# Recognition of a Parcubacteria GST N-terminal domain by an antibody Fv

The most distinctive residue of this site was a glycine. It lay at the start of a strand, just past a charged loop, and with no side chain to shield it, its backbone was open to a partner. It belonged to the target, a GST N-terminal domain-containing protein from the Parcubacteria group, and the binder was an antibody Fv. All structures and outcomes described here came from computation, and none from experiment.

Target sequence: MDYKLILYVKTDCPYCEKVRARAGELNITLEERNIAQMEYLDELMERGGKRQVPFLLDEERGVSMYESDDIIQYLEGRTSK

Starting Fv: VH: EVQLQQSGAELVRAGSSVKMSCKASGYTFTYSYMNWVKQRPGQGLEWIGYISFDDGSTKYNEKFKGKTTLTVDKSSSTAYMQLRSLTSEDSAVYFCARGIRGSKAISMGYWGQGTTLTVSS VL: DISMTQGTSSLSARLGDRVTISCRASQDVVKLLNWYQQKPDGTVSLLIYYASKLHSGVPSRFSGSGSGTDYSLTISTLEQEDIATYFCQQGFDLPYTFGGGTKLEIK

Structure prediction before any mutation:
Amino acid sequence: MDYKLILYVKTDCPYCEKVRARAGELNITLEERNIAQMEYLDELMERGGKRQVPFLLDEERGVSMYESDDIIQYLEGRTSK
Amino acid sequence: EVQLQQSGAELVRAGSSVKMSCKASGYTFTYSYMNWVKQRPGQGLEWIGYISFDDGSTKYNEKFKGKTTLTVDKSSSTAYMQLRSLTSEDSAVYFCARGIRGSKAISMGYWGQGTTLTVSS
Amino acid sequence: DISMTQGTSSLSARLGDRVTISCRASQDVVKLLNWYQQKPDGTVSLLIYYASKLHSGVPSRFSGSGSGTDYSLTISTLEQEDIATYFCQQGFDLPYTFGGGTKLEIK
């Protein structure tokens, strides 16, 4: 049920915290990758193309997206049946 | 910009197998997936599956599971699709299509020209 | 599987007309909805992704809208080169699925 969902984040990121809080409410587990680590920044740049967080990756479904509101809508869509 | 060049048209007998290719050139994204899409004459588009250039992992439309094998050669930036146990239902144009950056596999921004497969009885 | 329905399989319009093509999903696809154009020569290209985002190089006369289960593609001023078949496609769940297509012809 809980597929591997990756969220690229940074420290002191209010939009990242917004996503994290909503995921918690939905009982969704996110694997967070903080871009302070060079490896994760490189992944973000290759996968998304922008140095911008939060960025969601759903490997099971081949989905990725920027924008906290879009990410939250996606997570809600996964749980609304 | 990404360009996808597919292998040429195929005329094959029923019961045999065929392997077609899709070579990517231009700037490519390491974590992008290659989708394969079927179109029968005068009909719509049907998603077959995708494969990761990074690690070769695949997802298949269950309808094509068992019929289709997807592979990649990372060093040549080439994806392959093998169809086996061919029947007339497999006669179609087959496209490869690669996702745009930031959308992974689902938004297919780059399409090959298509490979026409004709299966004769 | 999520089925995608384009209510009109064929549509005729005149040069300069505003044209709207509809697409309905069997369930909420959360704006993970793309539009493709297939030219008569078979060439396929992406027009709109994520319901409303214009793909690079696509003329601004193309736009997309919608949410939930109902989506549409609009061509504000129809041009000769817009003769094509238009497909919607959902990316919310596997397998990805396409609408049946809407063939656009000019009167």
């Amino acid at each position: 049920m809980d597929y591997k969902l990756i969220l690229y984040v940074k420290t002191d990121c209010p939009y990242c915290e917004k996503v994290r809080a909503r995921a918690g409410e939905l009982n969704i587990t996110l694997e967070e990758r903080n871009i302070a680590q060079m490896e994760y920044l490189d992944e973000l740049m290759e996968r998304g193309g922008k140095r911008q967080v939060p960025f969601l990756l759903d490997e099971e479904r081949g989905v990725s997206m920027y924008e906290s509101d879009d990410i939250i809508q996606y997570l809600e869509g996964r749980t609304s049946k | 910009e990404v360009q996808l060049q597919q292998s040429g048209a195929e005329l094959v007998r029923a019961g045999s197998s065929v392997k077609m290719s899709c070579k990517a050139s231009g700037y490519t994204f390491t974590y992008s997936y290659m989708n394969w899409v079927k179109q029968r004459p005068g009909q719509g588009l049907e998603w077959i599956g995708y494969i990761s250039f990074d690690d070769g992992s695949t997802k298949y439309n269950e309808k094509f599971k068992g019929k289709t094998t997807l592979t990649v050669d990372k060093s040549s930036s080439t994806a392959y699709m093998q169809l086996r146990s061919l029947t007339s239902e497999d006669s179609a144009v087959y496209f490869c299509a690669r996702g745009i950056r930031g959308s992974k596999a689902i938004s297919m921004g780059y399409w090959g020209q298509g490979t026409t497969l004709t299966v004769s009885s | 599987d999520i089925s995608m329905t384009q209510g009109t399989s064929s549509l005729s319009a005149r040069l300069g007309d505003r044209v709207t093509i509809s697409c309905r999903a069997s369930q909420d696809v959360v704006k993970l909805l793309n539009w493709y154009q297939q030219k008569p020569d078979g060439t396929v290209s992406l027009l709109i992704y994520y319901a409303s985002k214009l793909h690079s190089g696509v003329p601004s006369r193309f736009s997309g809208s919608g949410s939930g289960t109902d989506y549409s593609l609009t061509i504000s001023t129809l041009e000769q080169e817009d003769i094509a078949t238009y497909f919607c496609q959902q990316g919310f769940d596997l397998p990805y699925t396409f609408g049946g297509g809407t063939k656009l012809e000019i009167k």

Numbering runs sequentially along each chain, without an antibody scheme. Binder residues are marked VH or VL, and unmarked residues belong to the target.

In the starting design, CDR-H3 lay along the target strand containing that glycine, G62, and its neighbors V63 and S64. CDR-H1 met the helical residues E46 and R47, while CDR-H2 reached E60 in the charged loop. VL covered R61 and the helix bearing Q73, Y74, G77 and R78. Each candidate made one change to the running best, initially this design.

## Candidate 1: VH I106->S

The VH I106->S variant was predicted to bind the target far more avidly than the starting design. The isoleucine, in CDR-H3, had packed against V63, whereas the serine made a backbone-to-backbone hydrogen bond with G62. VH K104 took up contact with V63, VL L32 reached M65, and VL Y50 traded its hydrogen bond to the S64 backbone for packing on D70.

The β-branched isoleucine may have kept the loop from settling against the strand. The change was carried forward into the running best.

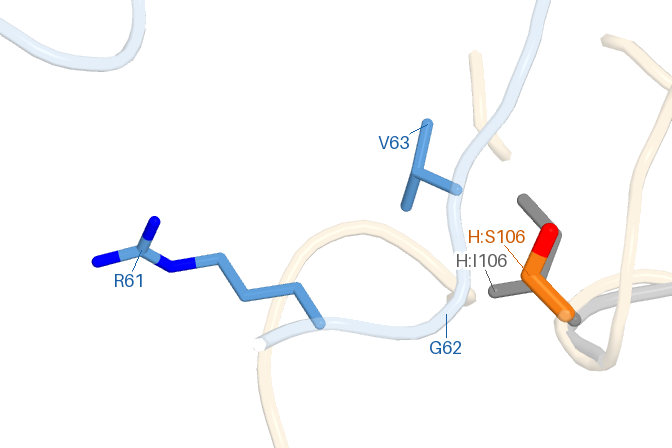
VH I106->S beside R61, G62 and V63, with the old side chain in gray, the new one in orange and target residues in blue. The close-ups each come from a single predicted structure, whose polar contacts are dashed; a bond that most other predictions lack is treated as absent in the text.

## Candidate 2: VL F92->L

The VL F92->L change seemed to hurt predicted binding badly. In CDR-L3, the phenylalanine had rested on Y74, G77 and R78, with its backbone hydrogen-bonded to R78. The leucine variant could not be placed reliably on the target, so its contacts were unknown. A flat ring plausibly suited the shallow helix surface at G77 in a way that a branched aliphatic group did not.

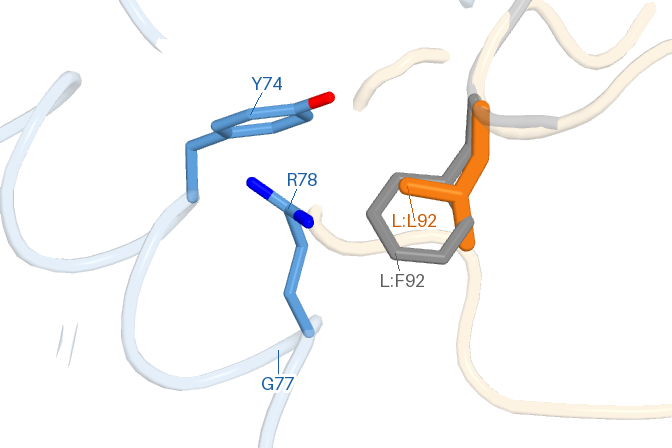
VL F92->L shown with target residues Y74, G77 and R78.

## Candidate 3: VL L94->Q

When the binder was changed by VL L94->Q, the computed result was impaired binding. This CDR-L3 leucine had packed against R61, and the glutamine instead hydrogen-bonded to that residue's backbone. An arginine offers a nonpolar stem as well as a charged tip, and the new bond apparently did not repay the loss of close packing.

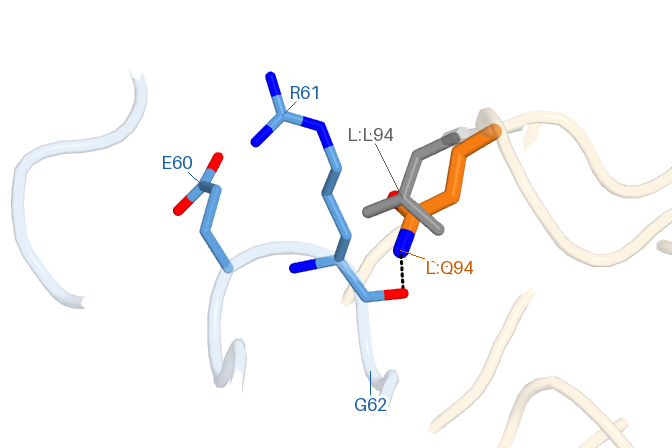
VL L94->Q next to E60, R61 and G62.

## Candidate 4: VL F92->Q

With VL F92->Q, the Fv was expected to bind much more loosely than the running best. Where the ring had covered Y74, G77 and R78, glutamine only grazed these residues and R61. The adjacent VL D93 also lost its salt bridge to R78. Since neither a polar nor an aliphatic substitute served, the ring probably anchored this part of CDR-L3.

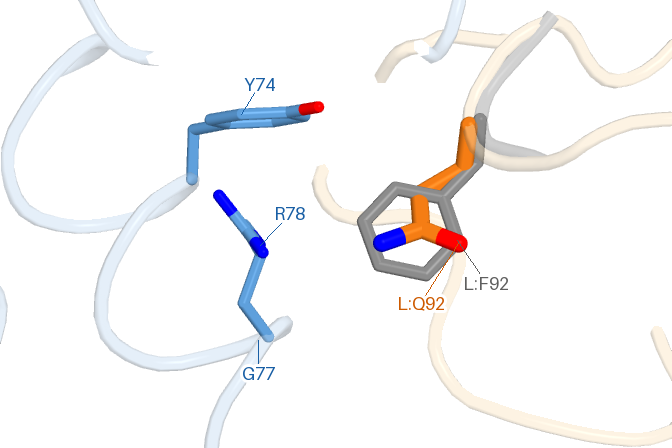
VL F92->Q against the helix residues Y74, G77 and R78.

## Candidate 5: VH R101->K

The VH R101->K variant was predicted to bind about as well as the running best. The CDR-H3 arginine had lain over G48 and G49 and donated a hydrogen bond to the E46 backbone. Lysine kept the packing and the positive charge without that bond, which therefore appeared to contribute little. Arginine was retained.

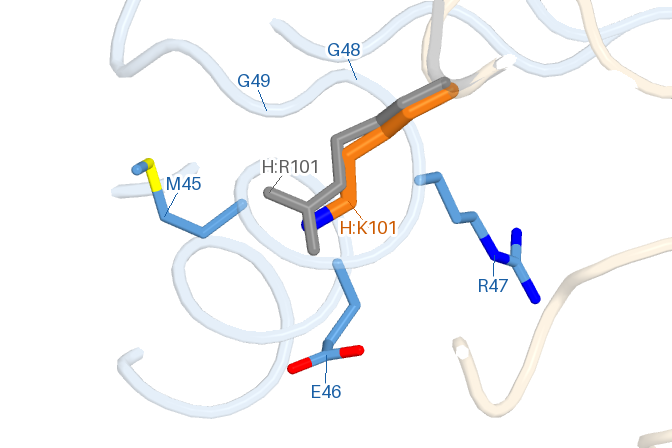
VH R101->K alongside the target segment from M45 to G49.

## Candidate 6: VH T30->L

The VH T30->L change seemed to do nothing to modelled binding. The threonine, at the CDR-H1 rim of the interface, had merely brushed E46, and the leucine found no lasting contact. Added hydrophobic surface presumably earned nothing with no partner to bury it against, and the change was not kept.

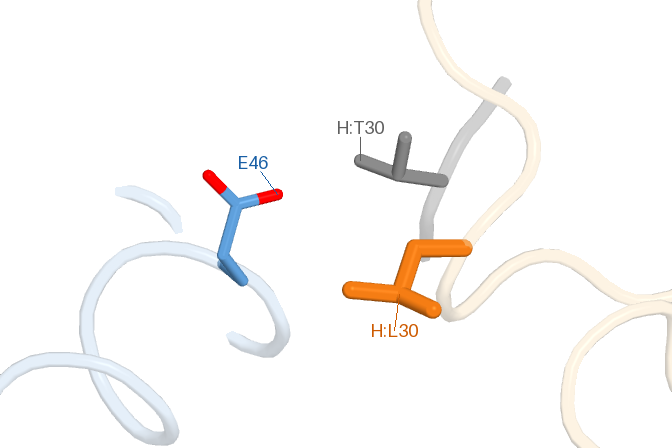
VH T30->L near target residue E46.

## Candidate 7: VH Y31->M

Changing the binder by VH Y31->M had no net effect on predicted binding. In the running best this CDR-H1 tyrosine packed on E46, while the flexible methionine spread across E43, E46 and R47. Broader contact with these charged helix residues brought no evident reward, perhaps because they remained largely exposed to solvent. Tyrosine stayed.

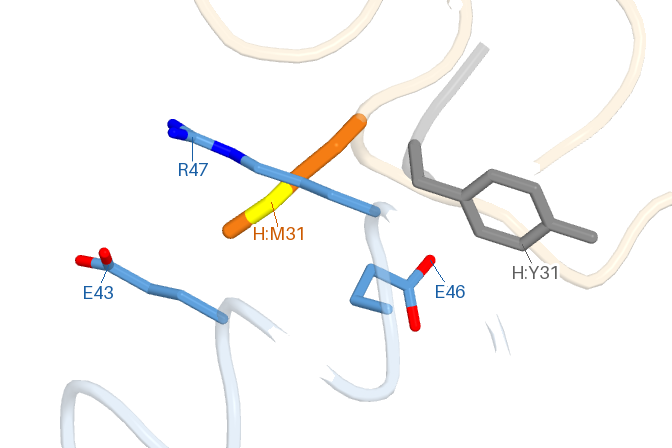
VH Y31->M facing E43, E46 and R47.

## Candidate 8: VL L94->W

With VL L94->W, the Fv was computed to bind far more loosely than the running best. Tryptophan extended the leucine's contact with R61 to include E60, but VH K59 stopped packing on E60. The large indole may have crowded the place where VH and VL met the charged loop.

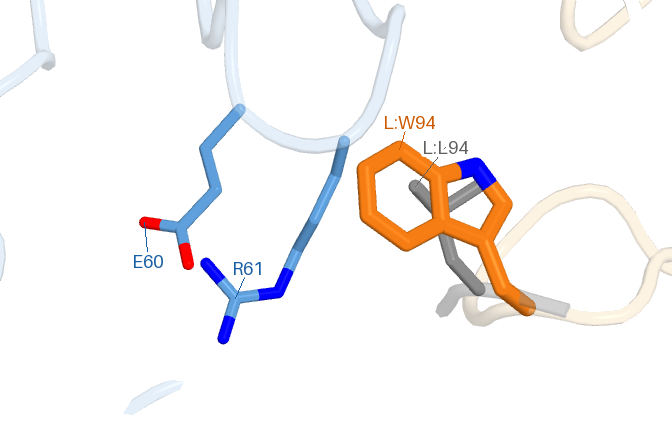
VL L94->W beside the loop residues E60 and R61.

## Candidate 9: VH G102->W

The VH G102->W variant was expected to bind less avidly than the running best. The backbone of this CDR-H3 glycine had hydrogen-bonded to both the R47 backbone and S64. Tryptophan kept the S64 bond and packed on G48, F55 and Y66, but the R47 bond disappeared, as did the contact between VH K104 and V63. The close backbone approach that glycine allowed was probably worth more than the new aromatic packing.

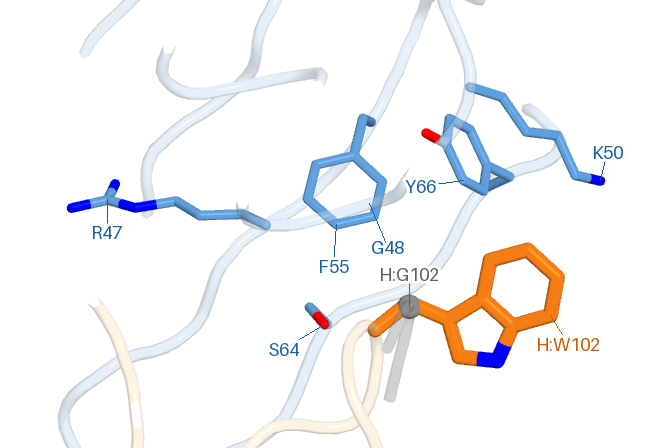
VH G102->W among R47, G48, K50, F55, S64 and Y66.

## Candidate 10: VH K59->L

The VH K59->L change appeared to hurt binding in the prediction. The CDR-H2 lysine had both packed against E60 and formed a salt bridge with it. Leucine, shorter and uncharged, scarcely reached the glutamate. The acidic loop thus seemed to favor a long, positively charged partner.

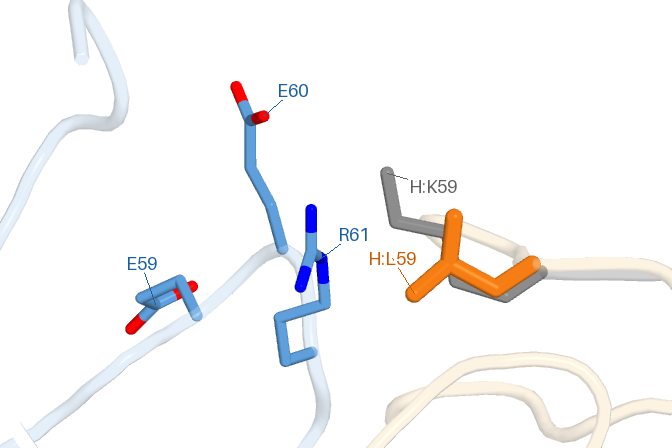
VH K59->L opposite E59, E60 and R61.

## Candidate 11: VH K104->A

The binder was changed by VH K104->A, and a large enhancement of predicted binding followed. This CDR-H3 lysine had packed on L57, G62 and V63. Alanine gave up L57 but kept the other contacts and the backbone hydrogen bond to S64, while VH Y31 gained contact with E43.

These small shifts did not fully explain the gain. Lysine had shown no salt bridge, so its removal may have spared the cost of confining a flexible, charged group beside nonpolar L57. The new running best carried both VH S106 and VH A104.

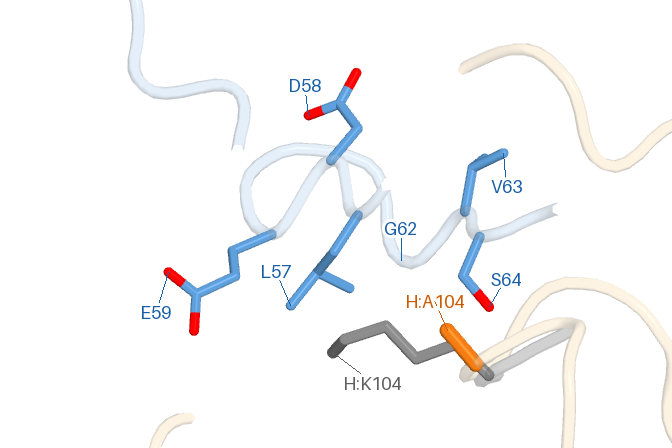
VH K104->A with L57, D58, E59, G62, V63 and S64.

## Candidate 12: VL L94->F

With VL L94->F, the Fv was predicted to bind more loosely than the running best. Like tryptophan, phenylalanine packed on E60 as well as R61, though the penalty was milder and no neighboring contact was lost. The contacts alone did not explain the decline. Taken together, the substitutions suggested a space suited to a nonpolar side chain of about leucine's size and shape.

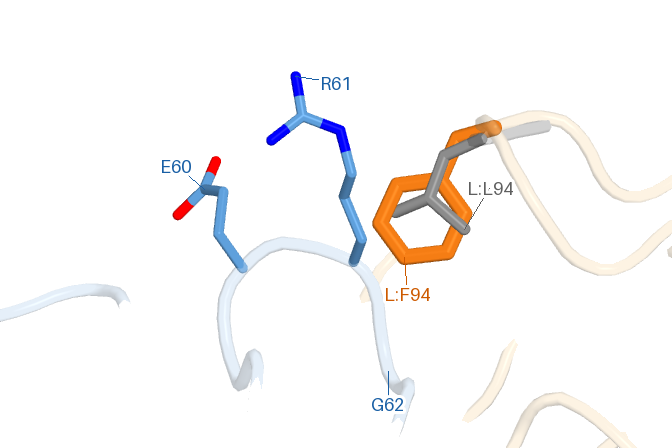
VL L94->F next to E60, R61 and G62.

## Candidate 13: VH Y50->V

The VH Y50->V variant was expected to bind about as well as the running best. The CDR-H2 tyrosine had packed on G62 and hydrogen-bonded to its backbone, whereas valine made no persistent target contact. Why this loss cost nothing was unclear, although the CDR-H3 backbone may have held G62 well enough. The change was not adopted.

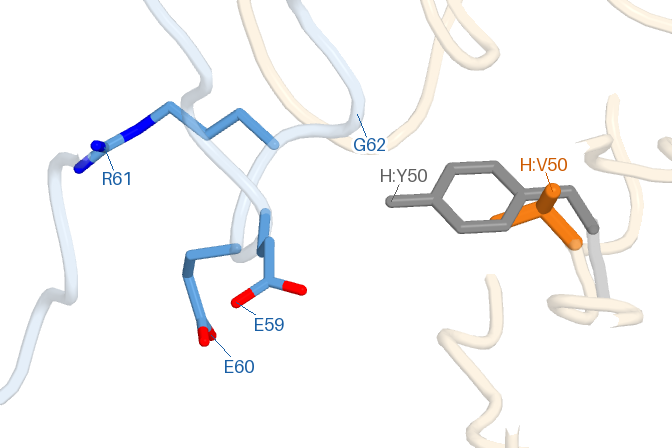
VH Y50->V near E59, E60, R61 and G62.

## Candidate 14: VH R101->K with VH A104 in place

The VH R101->K change again seemed to do nothing to computed binding. In this background the arginine formed a salt bridge with E46, besides bonding to its backbone and packing on G48 and G49. Lysine only packed on E46. The arginine's polar contacts may have competed with water for little net gain, and the running best was unaltered.

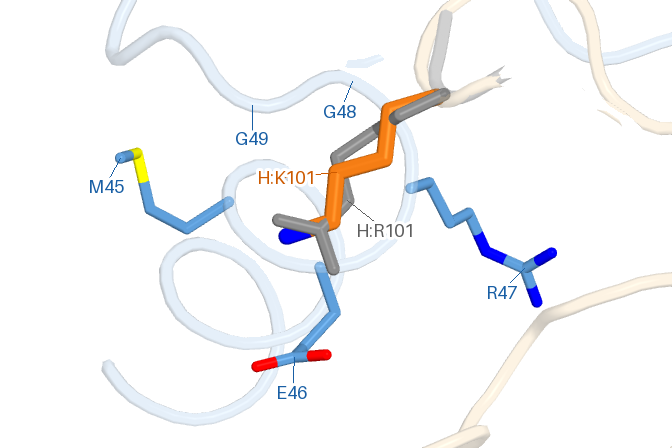
VH R101->K shown with M45, E46, R47, G48 and G49.

## Candidate 15: VH S103->D

Changing the binder by VH S103->D impaired predicted binding. The serine, in the middle of CDR-H3, had hydrogen-bonded to S64 through its backbone. Aspartate lost this bond and packed on R47 and L57, without forming a salt bridge. VH R101 lost its bond to the E46 backbone and its contact with G49, and VH G102 lost its bond to R47. Accommodating the carboxylate apparently pulled the loop out of register.

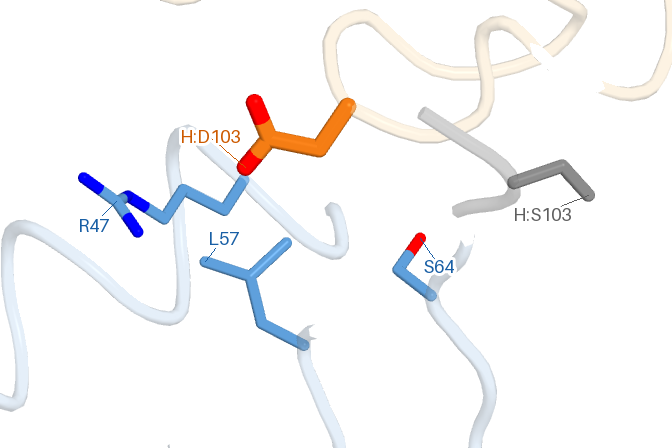
VH S103->D with R47, L57 and S64, the old binder overlaid on the new pose.

## Candidate 16: VH Y31->H

With VH Y31->H, the Fv was modelled as binding much like the running best. Tyrosine by then packed on E43, E46 and R47. Histidine relinquished E43 but added a hydrogen bond to R47, and VH D54 gained a salt bridge with the same arginine. As with methionine, rearranging contacts on this charged surface seemed to matter little, and tyrosine remained.

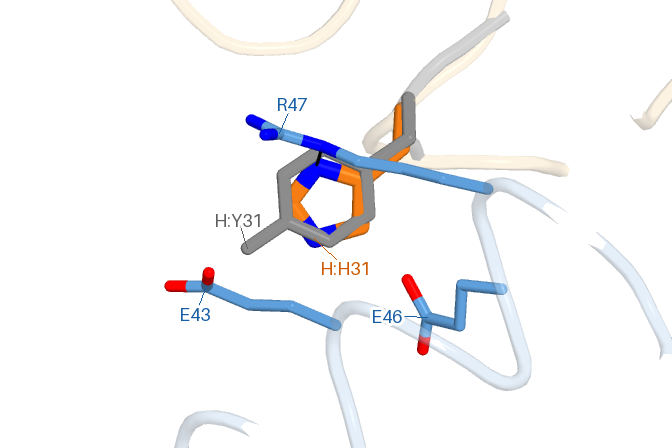
VH Y31->H facing the helix residues E43, E46 and R47.

## Candidate 17: VH S106->H

The VH S106->H variant was predicted to bind about as avidly as the running best. Histidine preserved the serine's backbone-to-backbone hydrogen bond with G62 and added packing on V63. Small size was therefore not essential here. What serine and histidine shared, and isoleucine had lacked, was that backbone bond, which seemed to count for more than contact with V63. Serine was kept.

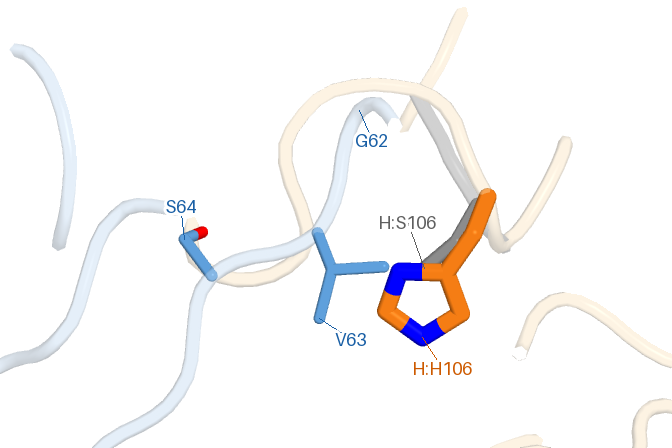
VH S106->H along G62, V63 and S64.

## The resulting design

The best design overall was candidate 11, which combined VH I106->S with VH K104->A. It was predicted to bind far better than the starting Fv, and its interface was modelled with confidence.

Final Fv: VH: EVQLQQSGAELVRAGSSVKMSCKASGYTFTYSYMNWVKQRPGQGLEWIGYISFDDGSTKYNEKFKGKTTLTVDKSSSTAYMQLRSLTSEDSAVYFCARGIRGSAASSMGYWGQGTTLTVSS VL: DISMTQGTSSLSARLGDRVTISCRASQDVVKLLNWYQQKPDGTVSLLIYYASKLHSGVPSRFSGSGSGTDYSLTISTLEQEDIATYFCQQGFDLPYTFGGGTKLEIK

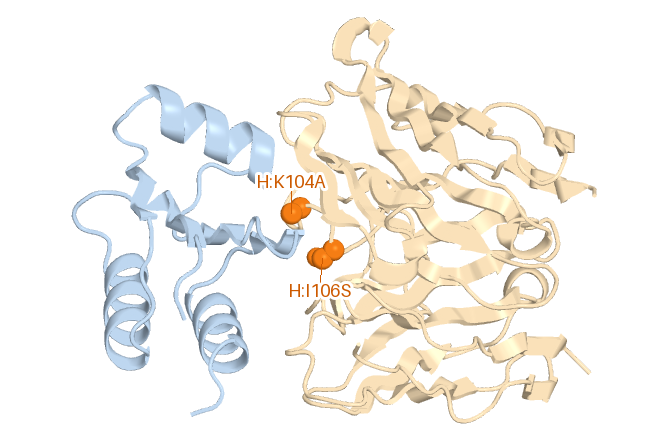
The whole final complex, with the target in pale blue, the binder in pale orange and the side chains that differ from the start as orange spheres.

## What the target asked of a binder

The predictions favored a CDR-H3 that could lay its backbone against G62, S64 and R47. This meant glycine at VH 102, serine at VH 103, alanine at VH 104, and serine or histidine at VH 106, with VH A105 also bonding to the G62 backbone. They disfavored tryptophan at VH 102, aspartate at VH 103, lysine at VH 104 and isoleucine at VH 106.

Around this core, they favored an aromatic ring at VL 92 over Y74, G77 and R78, where only phenylalanine among the residues tried served. They preferred leucine at VL 94 against R61, rather than a polar or aromatic group, and a positive charge at VH 59 opposite E60. VL D93 paired with R61 and R78, but its importance was never tested directly.

VH positions 30, 31, 50 and 101 tolerated the substitutions tried without benefiting from them. Overall, the predictions favored preserving the backbone fit and the few well-matched side chains, and avoiding bulk or charge that disturbed them, even when it brought new contacts.